The target is the circadian clock protein KaiB from a Chitinophagaceae bacterium, shown here as a sequence that may be one domain of it.

Target sequence: MKKKDSDSSSSPVPPPGSARLVLKLYITGSSLNSMRSISNLREICEEHFPGRYSLQVIDVYQQPEVASKEQIVALPLLIKKSPGAERRLIGDMSDRAKVLHVLST

Starting binder, a nanobody: QVQLQESGGGLVQAGGSLTLSCAVSGLVFSVRIVGWFRQAPGKEREFVAAIRWRSGSTYYTDSVKGRFTISRDNAKNTVFLQMNSLKPEDTAVYYCAASTWRIIGVPDLEVLYEYWGQGTQVTVSS

Backbone model:
Amino acid sequence: MKKKDSDSSSSPVPPPGSARLVLKLYITGSSLNSMRSISNLREICEEHFPGRYSLQVIDVYQQPEVASKEQIVALPLLIKKSPGAERRLIGDMSDRAKVLHVLST
Amino acid sequence: QVQLQESGGGLVQAGGSLTLSCAVSGLVFSVRIVGWFRQAPGKEREFVAAIRWRSGSTYYTDSVKGRFTISRDNAKNTVFLQMNSLKPEDTAVYYCAASTWRIIGVPDLEVLYEYWGQGTQVTVSS
């Protein structure tokens, strides 16, 4: 969730090429694909970006208004908000090469 | 990394009270949520309660609402689970767990928690 004000600006803006990943993962409760997406994403981020990512997990069943705000058409959904252009990937994050491509571009 | 150590488990009669403690150490500043889970013999581990580190917001599974209270002592980096009006069905191994992620919604899923304690046995006799 992105606030309108800048009260979350305690972290410095990271330089290009070493920028901290800002990630959101949208899930549907305890569904199998949701559980898999959480586990798979955690493994990838800890292996390739230890200490260099922040992850927000949003359960759409508990906050359904976010689906329309983010124009979510399928779940689970990974959104890389930064650095660079916003990238999206639908599914359980099991294709490690595809996930890494999204996180690295 | 974060280390968690539970204490305070034991044997208590039905209707009694017990307080569990979870000492949090290591990279404590990264912890956003601490929760309690429990596992009875032959059952899956289930969510009991959680507290958000900064805001102090609390969450409880329905079967413990009104009987259990989760709290935090900021000075000691310790989370407590006060268990009152204990029932035989509360018998389980209780696990403390922590997450460094920002979780929007009720933080009641095991996979949301990165760090786990060893567990402490609570036995409620009839």

The structures and binding effects described here are all computed, not measured, and any of them could be wrong.

In the first trial, the I to L at position 103 variant was predicted to bind the target less avidly than the parent sequence, which stayed as it was. Position 103 lies in CDR3, the binder's long third loop, where I103 made only light contact with the target's V57. L103 settled into no reliable position in the model. The two side chains are equally greasy and differ only in shape, so the contacts do not really explain the loss.

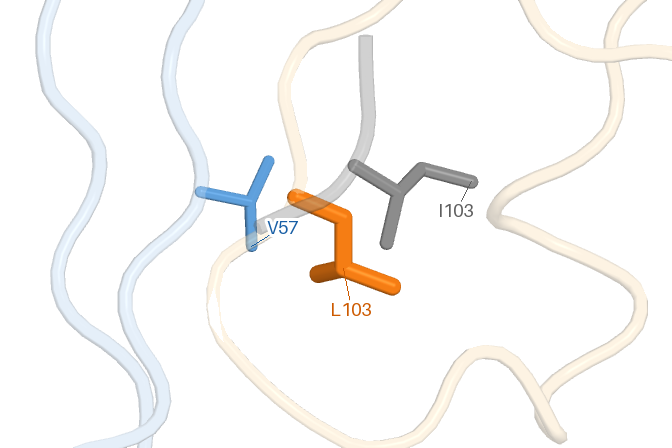
Close-up of I to L at position 103, with the old side chain in gray, the new one in orange and the target's V57 in blue. Dashes in these pictures mark polar contacts in a single prediction; only those that persist from model to model count as bonds in the text.

The second trial made the edit E to Q at position 114, which appeared, in the predictions, to improve binding to the target, and it was carried forward. In the parent sequence, the binder's E114 sat close to the target's E46, two negative charges side by side. Q114 is neutral and lightly touched the target's R42 instead, while the binder's I103 now rested firmly on V57. Relief of the repulsion between like charges is the likely reason.

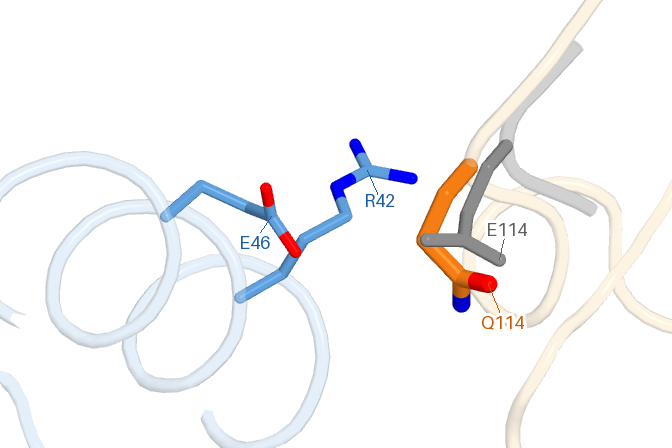
Close-up of E to Q at position 114, with the target's R42 and E46.

I to P at position 103, applied to this binder, was predicted to yield a far looser binder of the target, and the edit was dropped. I103 had been lying against the target's V57, whereas P103 had no dependable placement. Proline's ring restricts the backbone, which probably disturbed the loop at this point.

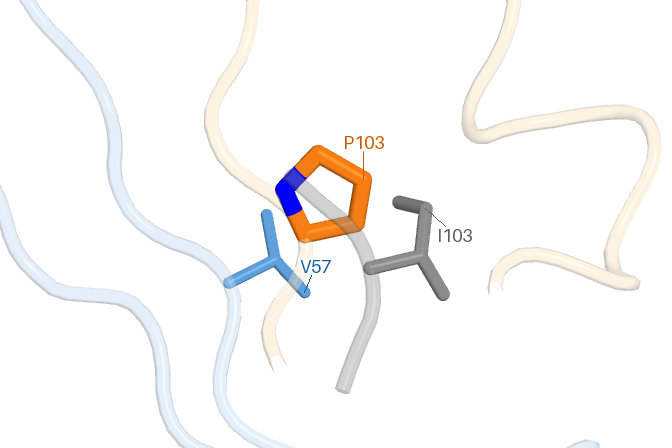
Close-up of I to P at position 103, with the target's V57.

Upon L to E at position 109, the complex with the target was predicted to form about as readily as before, and the parent sequence was kept. L109 had covered the target's S30 and M35. E109 still lay on M35 and added a hydrogen bond to S30, but the whole pose shifted, and contacts from the binder's I103 and L112 to V57, and from I104 to Q56, disappeared. The new polar bond may have been offset by those losses.

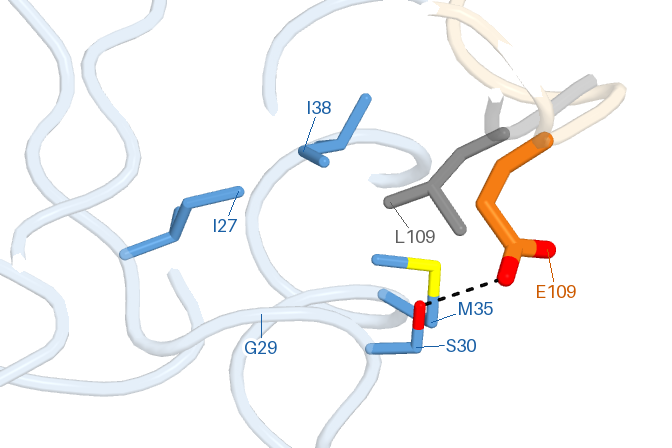
Close-up of L to E at position 109, with the target's I27, G29, S30, M35 and I38.

It seemed from the predictions that Y to H at position 113, when placed in the parent sequence, was strongly unfavorable to binding, and it was not kept. Y113 had made only slight contact with the target's R42, and H113 found no trustworthy position at all. So small a contact does not account for so large a loss. Histidine is smaller than tyrosine, and the loop may have needed the larger ring, but that is a guess.

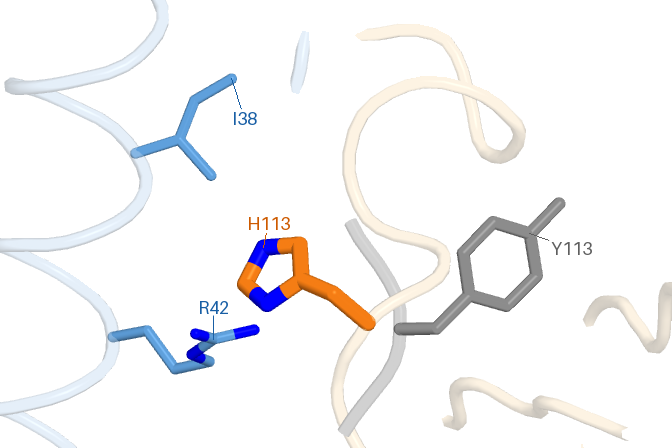
Close-up of Y to H at position 113, the variant laid onto the earlier design's pose, with the target's I38 and R42.

The V to Y at position 111 variant was predicted to bind the target less avidly than the parent sequence, which remained in place. V111 had nestled against the target's I38 while its backbone hydrogen-bonded to R42. Y111 leaned on M35 instead and lost both of those contacts, and the binder's I104 lost its backbone pairing with D59. Tyrosine is much bulkier than valine, and probably could not fit the same space without moving the loop.

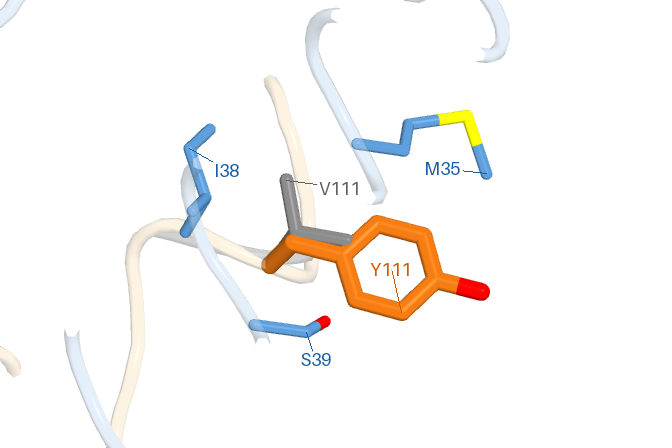
Close-up of V to Y at position 111, the old binder laid onto the new pose, with the target's M35, I38 and S39.

L to N at position 109 appeared, as modelled, to improve binding to the target, and N109 was carried forward. L109 had touched both S30 and M35 of the target, and N109 kept only M35. Elsewhere, the binder's Q114 now lay against R42, while L112 gave up its contact with V57. The gain at Q114 may have contributed, but the contacts do not say why N109 fared better here than E109 had.

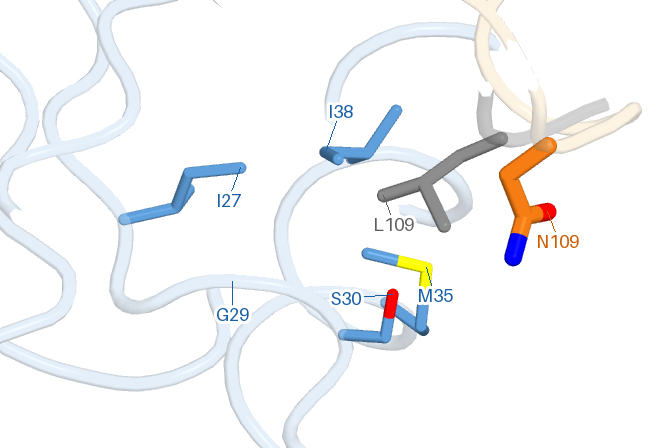
Close-up of L to N at position 109, with the target's I27, G29, S30, M35 and I38.

Two edits came together in the following trial, F to Y at position 29 and I to F at position 104. Applied to this binder, they were predicted to yield a far looser binder of the target, and neither was kept. Residue 29, in CDR1, had no steady contact with the target before or after. At position 104, in CDR3, I104 had paired backbone to backbone with V57 and D59 and covered Q56, I58 and Q63. F104 kept V57, Q56 and I58 but lost D59 and Q63. The larger ring may have crowded this spot, though the pair was never separated.

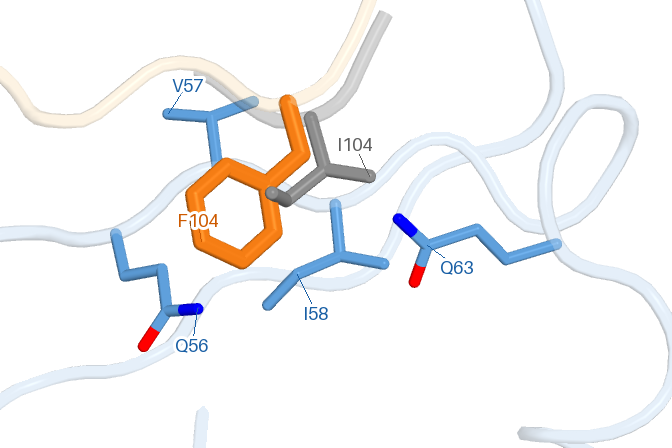
Close-up of I to F at position 104, with the target's Q56, V57, I58 and Q63.

Upon R to K at position 102, the complex with the target was predicted to form about as readily as before, and the parent sequence was retained. R102 paired backbone to backbone with the target's L55 and V57, its side chain resting on Q56, and K102 did exactly the same. Since the backbone makes the hydrogen bonds, the side chain is probably easy to exchange.

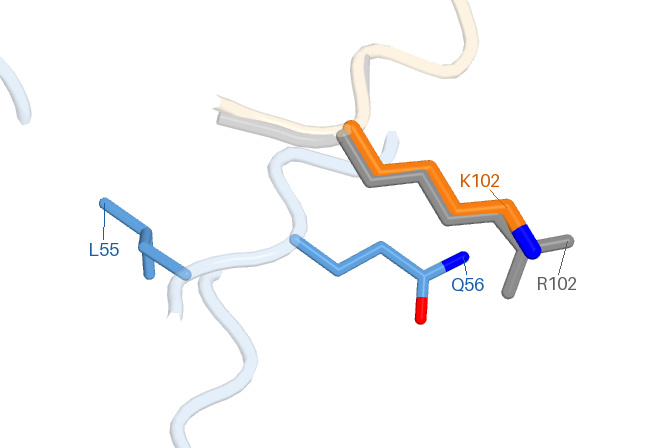
Close-up of R to K at position 102, with the target's L55 and Q56.

It seemed from the predictions that F to G at position 29 together with R to N at position 102, when placed in the parent sequence, was inconsequential for binding, and neither edit was adopted. G29 merely grazed the target's P12, where F29 had held nothing steadily. N102 kept the backbone bonds to L55 and V57 and the contact with Q56, even though it is shorter than arginine and uncharged. This again suggests that the backbone matters most at position 102.

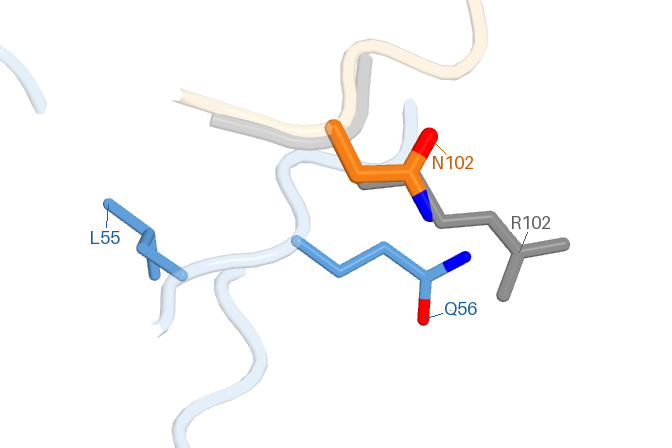
Close-up of R to N at position 102, with the target's L55 and Q56.

The variant with R to P at position 102 and G to E at position 105 was predicted to bind the target far less avidly than the parent sequence, and it was set aside. R102 had held L55 and V57 through its backbone, and G105 had lightly touched the target's D59 and Q62. Neither P102 nor E105 took up a reliable position. Proline lacks the backbone N–H of other residues, which may have spoiled the pairing at 102, but E105 could share the blame.

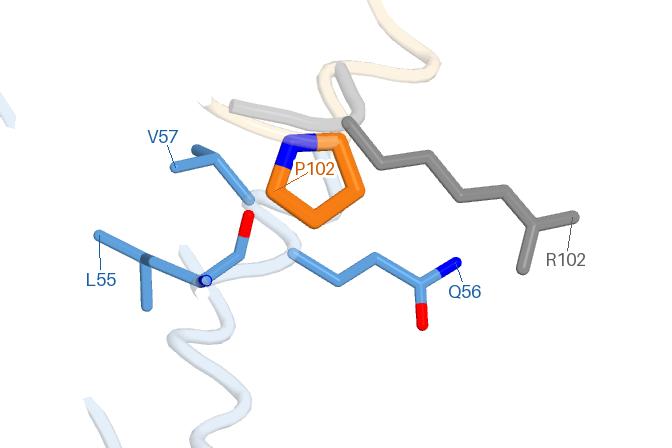
Close-up of R to P at position 102, the variant laid onto the earlier design's pose, with the target's L55, Q56 and V57.

Y to N at position 113 with Y to F at position 115 appeared, in the predictions, to impair binding to the target severely, and the parent sequence was kept. The backbone of Y113 had hydrogen-bonded to the target's R42, and Y115 had lightly touched E46. In the variant, neither new residue was placed with any confidence. N113 lacks an aromatic ring and F115 lacks tyrosine's hydroxyl, but this trial cannot show which change did the harm.

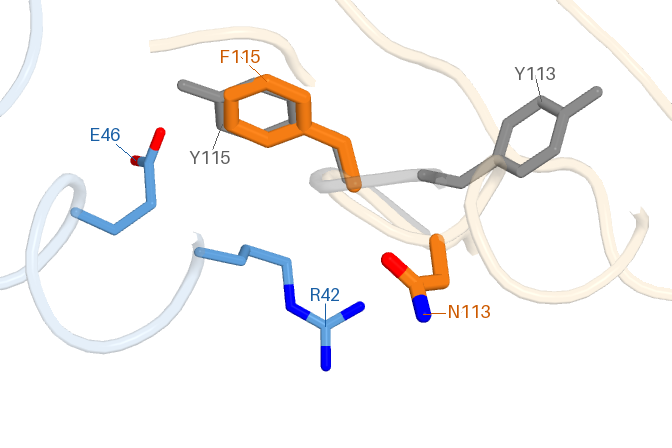
Close-up of Y to N at position 113 and Y to F at position 115, the variant laid onto the earlier design's pose, with the target's R42 and E46.

I to L at position 103, now applied to a binder carrying N109 and Q114, was predicted to yield a tighter binder of the target, and L103 was carried forward. I103 had rested on the target's V57, and L103 did the same. The contacts therefore do not explain the gain, nor why this edit had fared worse in the starting sequence. The altered surroundings in the loop may be responsible.

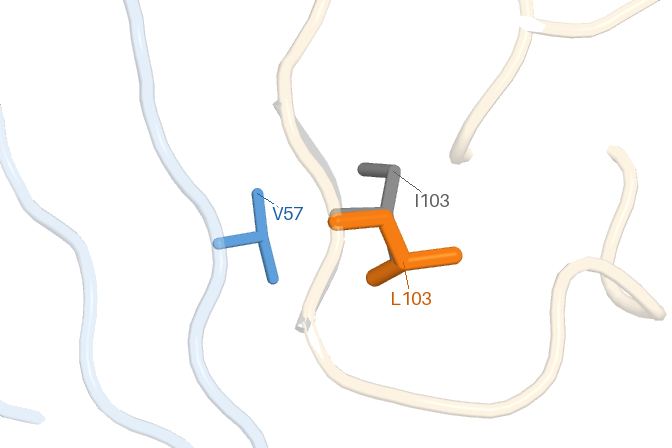
Close-up of I to L at position 103, with the target's V57.

Upon N to L at position 109, the complex with the target was predicted to form about as readily as before, and N109 stayed. N109 had lain against the target's M35, while L109 moved across to S30. This edit undid an earlier change, yet cost nothing clear, so the advantage of asparagine here probably depends on the rest of the loop.

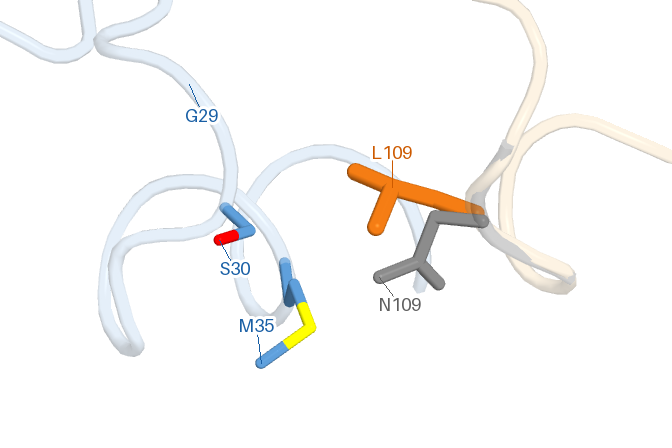
Close-up of N to L at position 109, the old binder laid onto the new pose, with the target's G29, S30 and M35.

It seemed from the predictions that L to F at position 103 together with I to N at position 104, when placed in the parent sequence, was favorable to binding, and both were carried forward. F103 still covered the target's V57. I104 had paired through its backbone with V57 and D59. N104 kept the V57 pairing, and its side chain now hydrogen-bonded to the backbone of D59 and to Q63, while also touching I58, D59 and Q62. The binder's Y115 gained a hydrogen bond to E46. Asparagine's polar side chain probably suits these polar neighbors, but the trial does not divide the credit between the two edits.

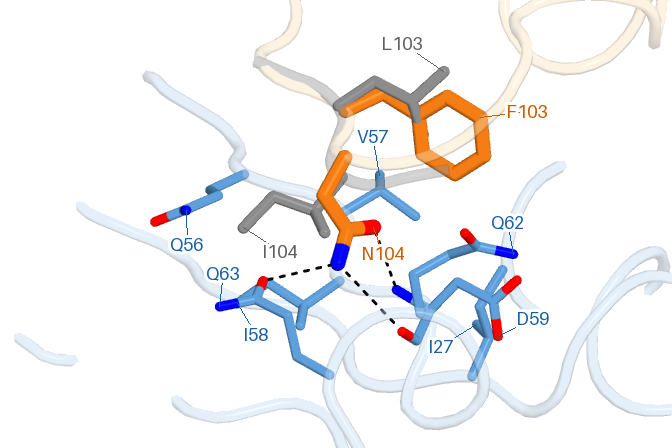
Close-up of L to F at position 103 and I to N at position 104, with the target's I27, Q56, V57, I58, D59, Q62 and Q63.

The N to T at position 104 variant was predicted to bind the target far less avidly than the parent sequence, and N104 was kept. T104 held on to the hydrogen bond with the target's Q63 but lost the backbone pairing with V57, the bond to the backbone of D59 and the contacts with I58, D59 and Q62. Threonine is polar too, so polarity alone was evidently not enough.

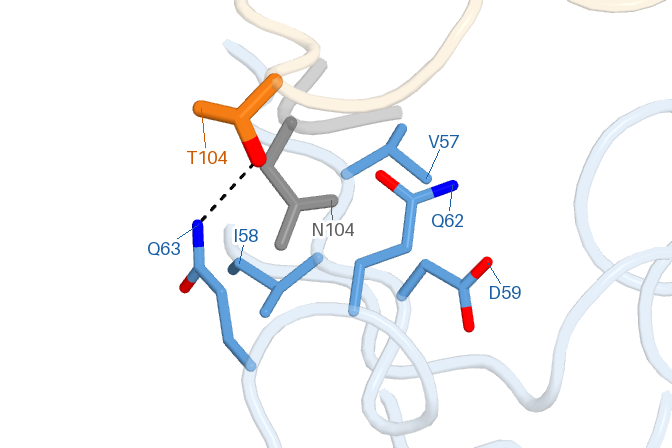
Close-up of N to T at position 104, with the target's V57, I58, D59, Q62 and Q63.

N to S at position 104 appeared, as modelled, to impair binding to the target severely, and it was rejected. S104, like T104, retained only the bond to the target's Q63. Serine is smaller than asparagine and has no amide group, so it probably could not reach as many partners.

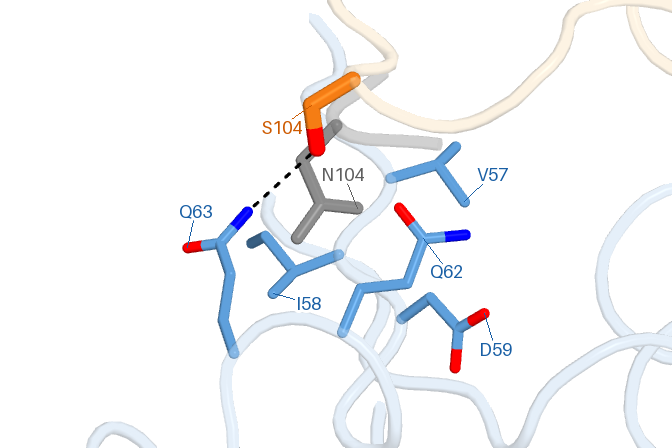
Close-up of N to S at position 104, with the target's V57, I58, D59, Q62 and Q63.

N to K at position 104, applied to this binder, was predicted to yield a far looser binder of the target, and the parent sequence stood. K104 merely lay against the target's Q63, with every hydrogen bond of N104 gone. Farther along the loop, the binder's E110 lost its backbone bond to R42, and L112 its contact with I38. Lysine's long, charged side chain was probably a poor substitute for a compact, neutral amide.

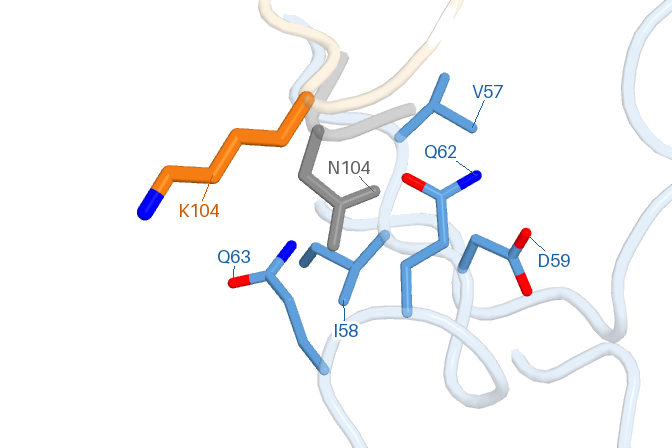
Close-up of N to K at position 104, with the target's V57, I58, D59, Q62 and Q63.

The overall best was therefore the sequence carrying F103, N104, N109 and Q114, predicted to bind far better than the starting binder.

Final binder: QVQLQESGGGLVQAGGSLTLSCAVSGLVFSVRIVGWFRQAPGKEREFVAAIRWRSGSTYYTDSVKGRFTISRDNAKNTVFLQMNSLKPEDTAVYYCAASTWRFNGVPDNEVLYQYWGQGTQVTVSS

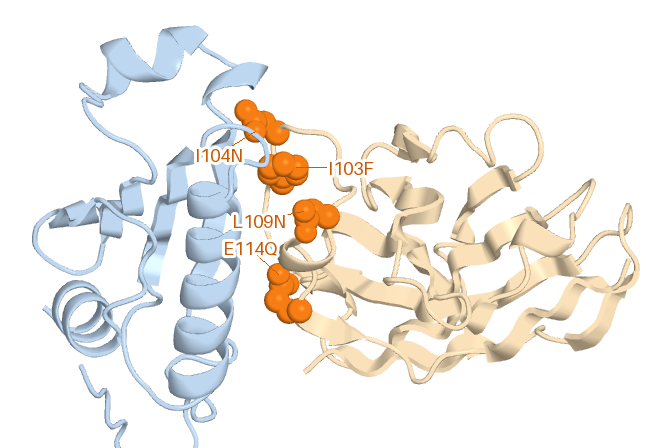
The whole final complex, with the target in pale blue, the binder in pale orange and the side chains that differ from the start as orange spheres.

The predictions favor a binder that meets this target almost entirely through CDR3, lying along the strand from L55 to D59 and reaching the helix residues M35, I38, R42 and E46. W101 covers I38, R42, L55 and V57 in the final model, although no trial tested it. Position 102 needs a free backbone to pair with L55 and V57. R, K and N all served there, while proline failed alongside a second edit. Position 103 favors a greasy side chain against V57, with the choice among I, L and F depending on context, and proline is best avoided.

Position 104 is the most exacting. With F103 beside it, asparagine was strongly preferred to T, S and K, apparently because it bonds to both D59 and Q63 while its backbone holds V57. Position 109 is forgiving, and asparagine helped in only one setting. Near the helix, the predictions favor a compact V111 over tyrosine, and a neutral Q114 over a negative charge beside E46. They also favor keeping Y113. Y115 bonds to E46 in the final model, but its replacement was tried only together with a change at 113, so its own worth remains open.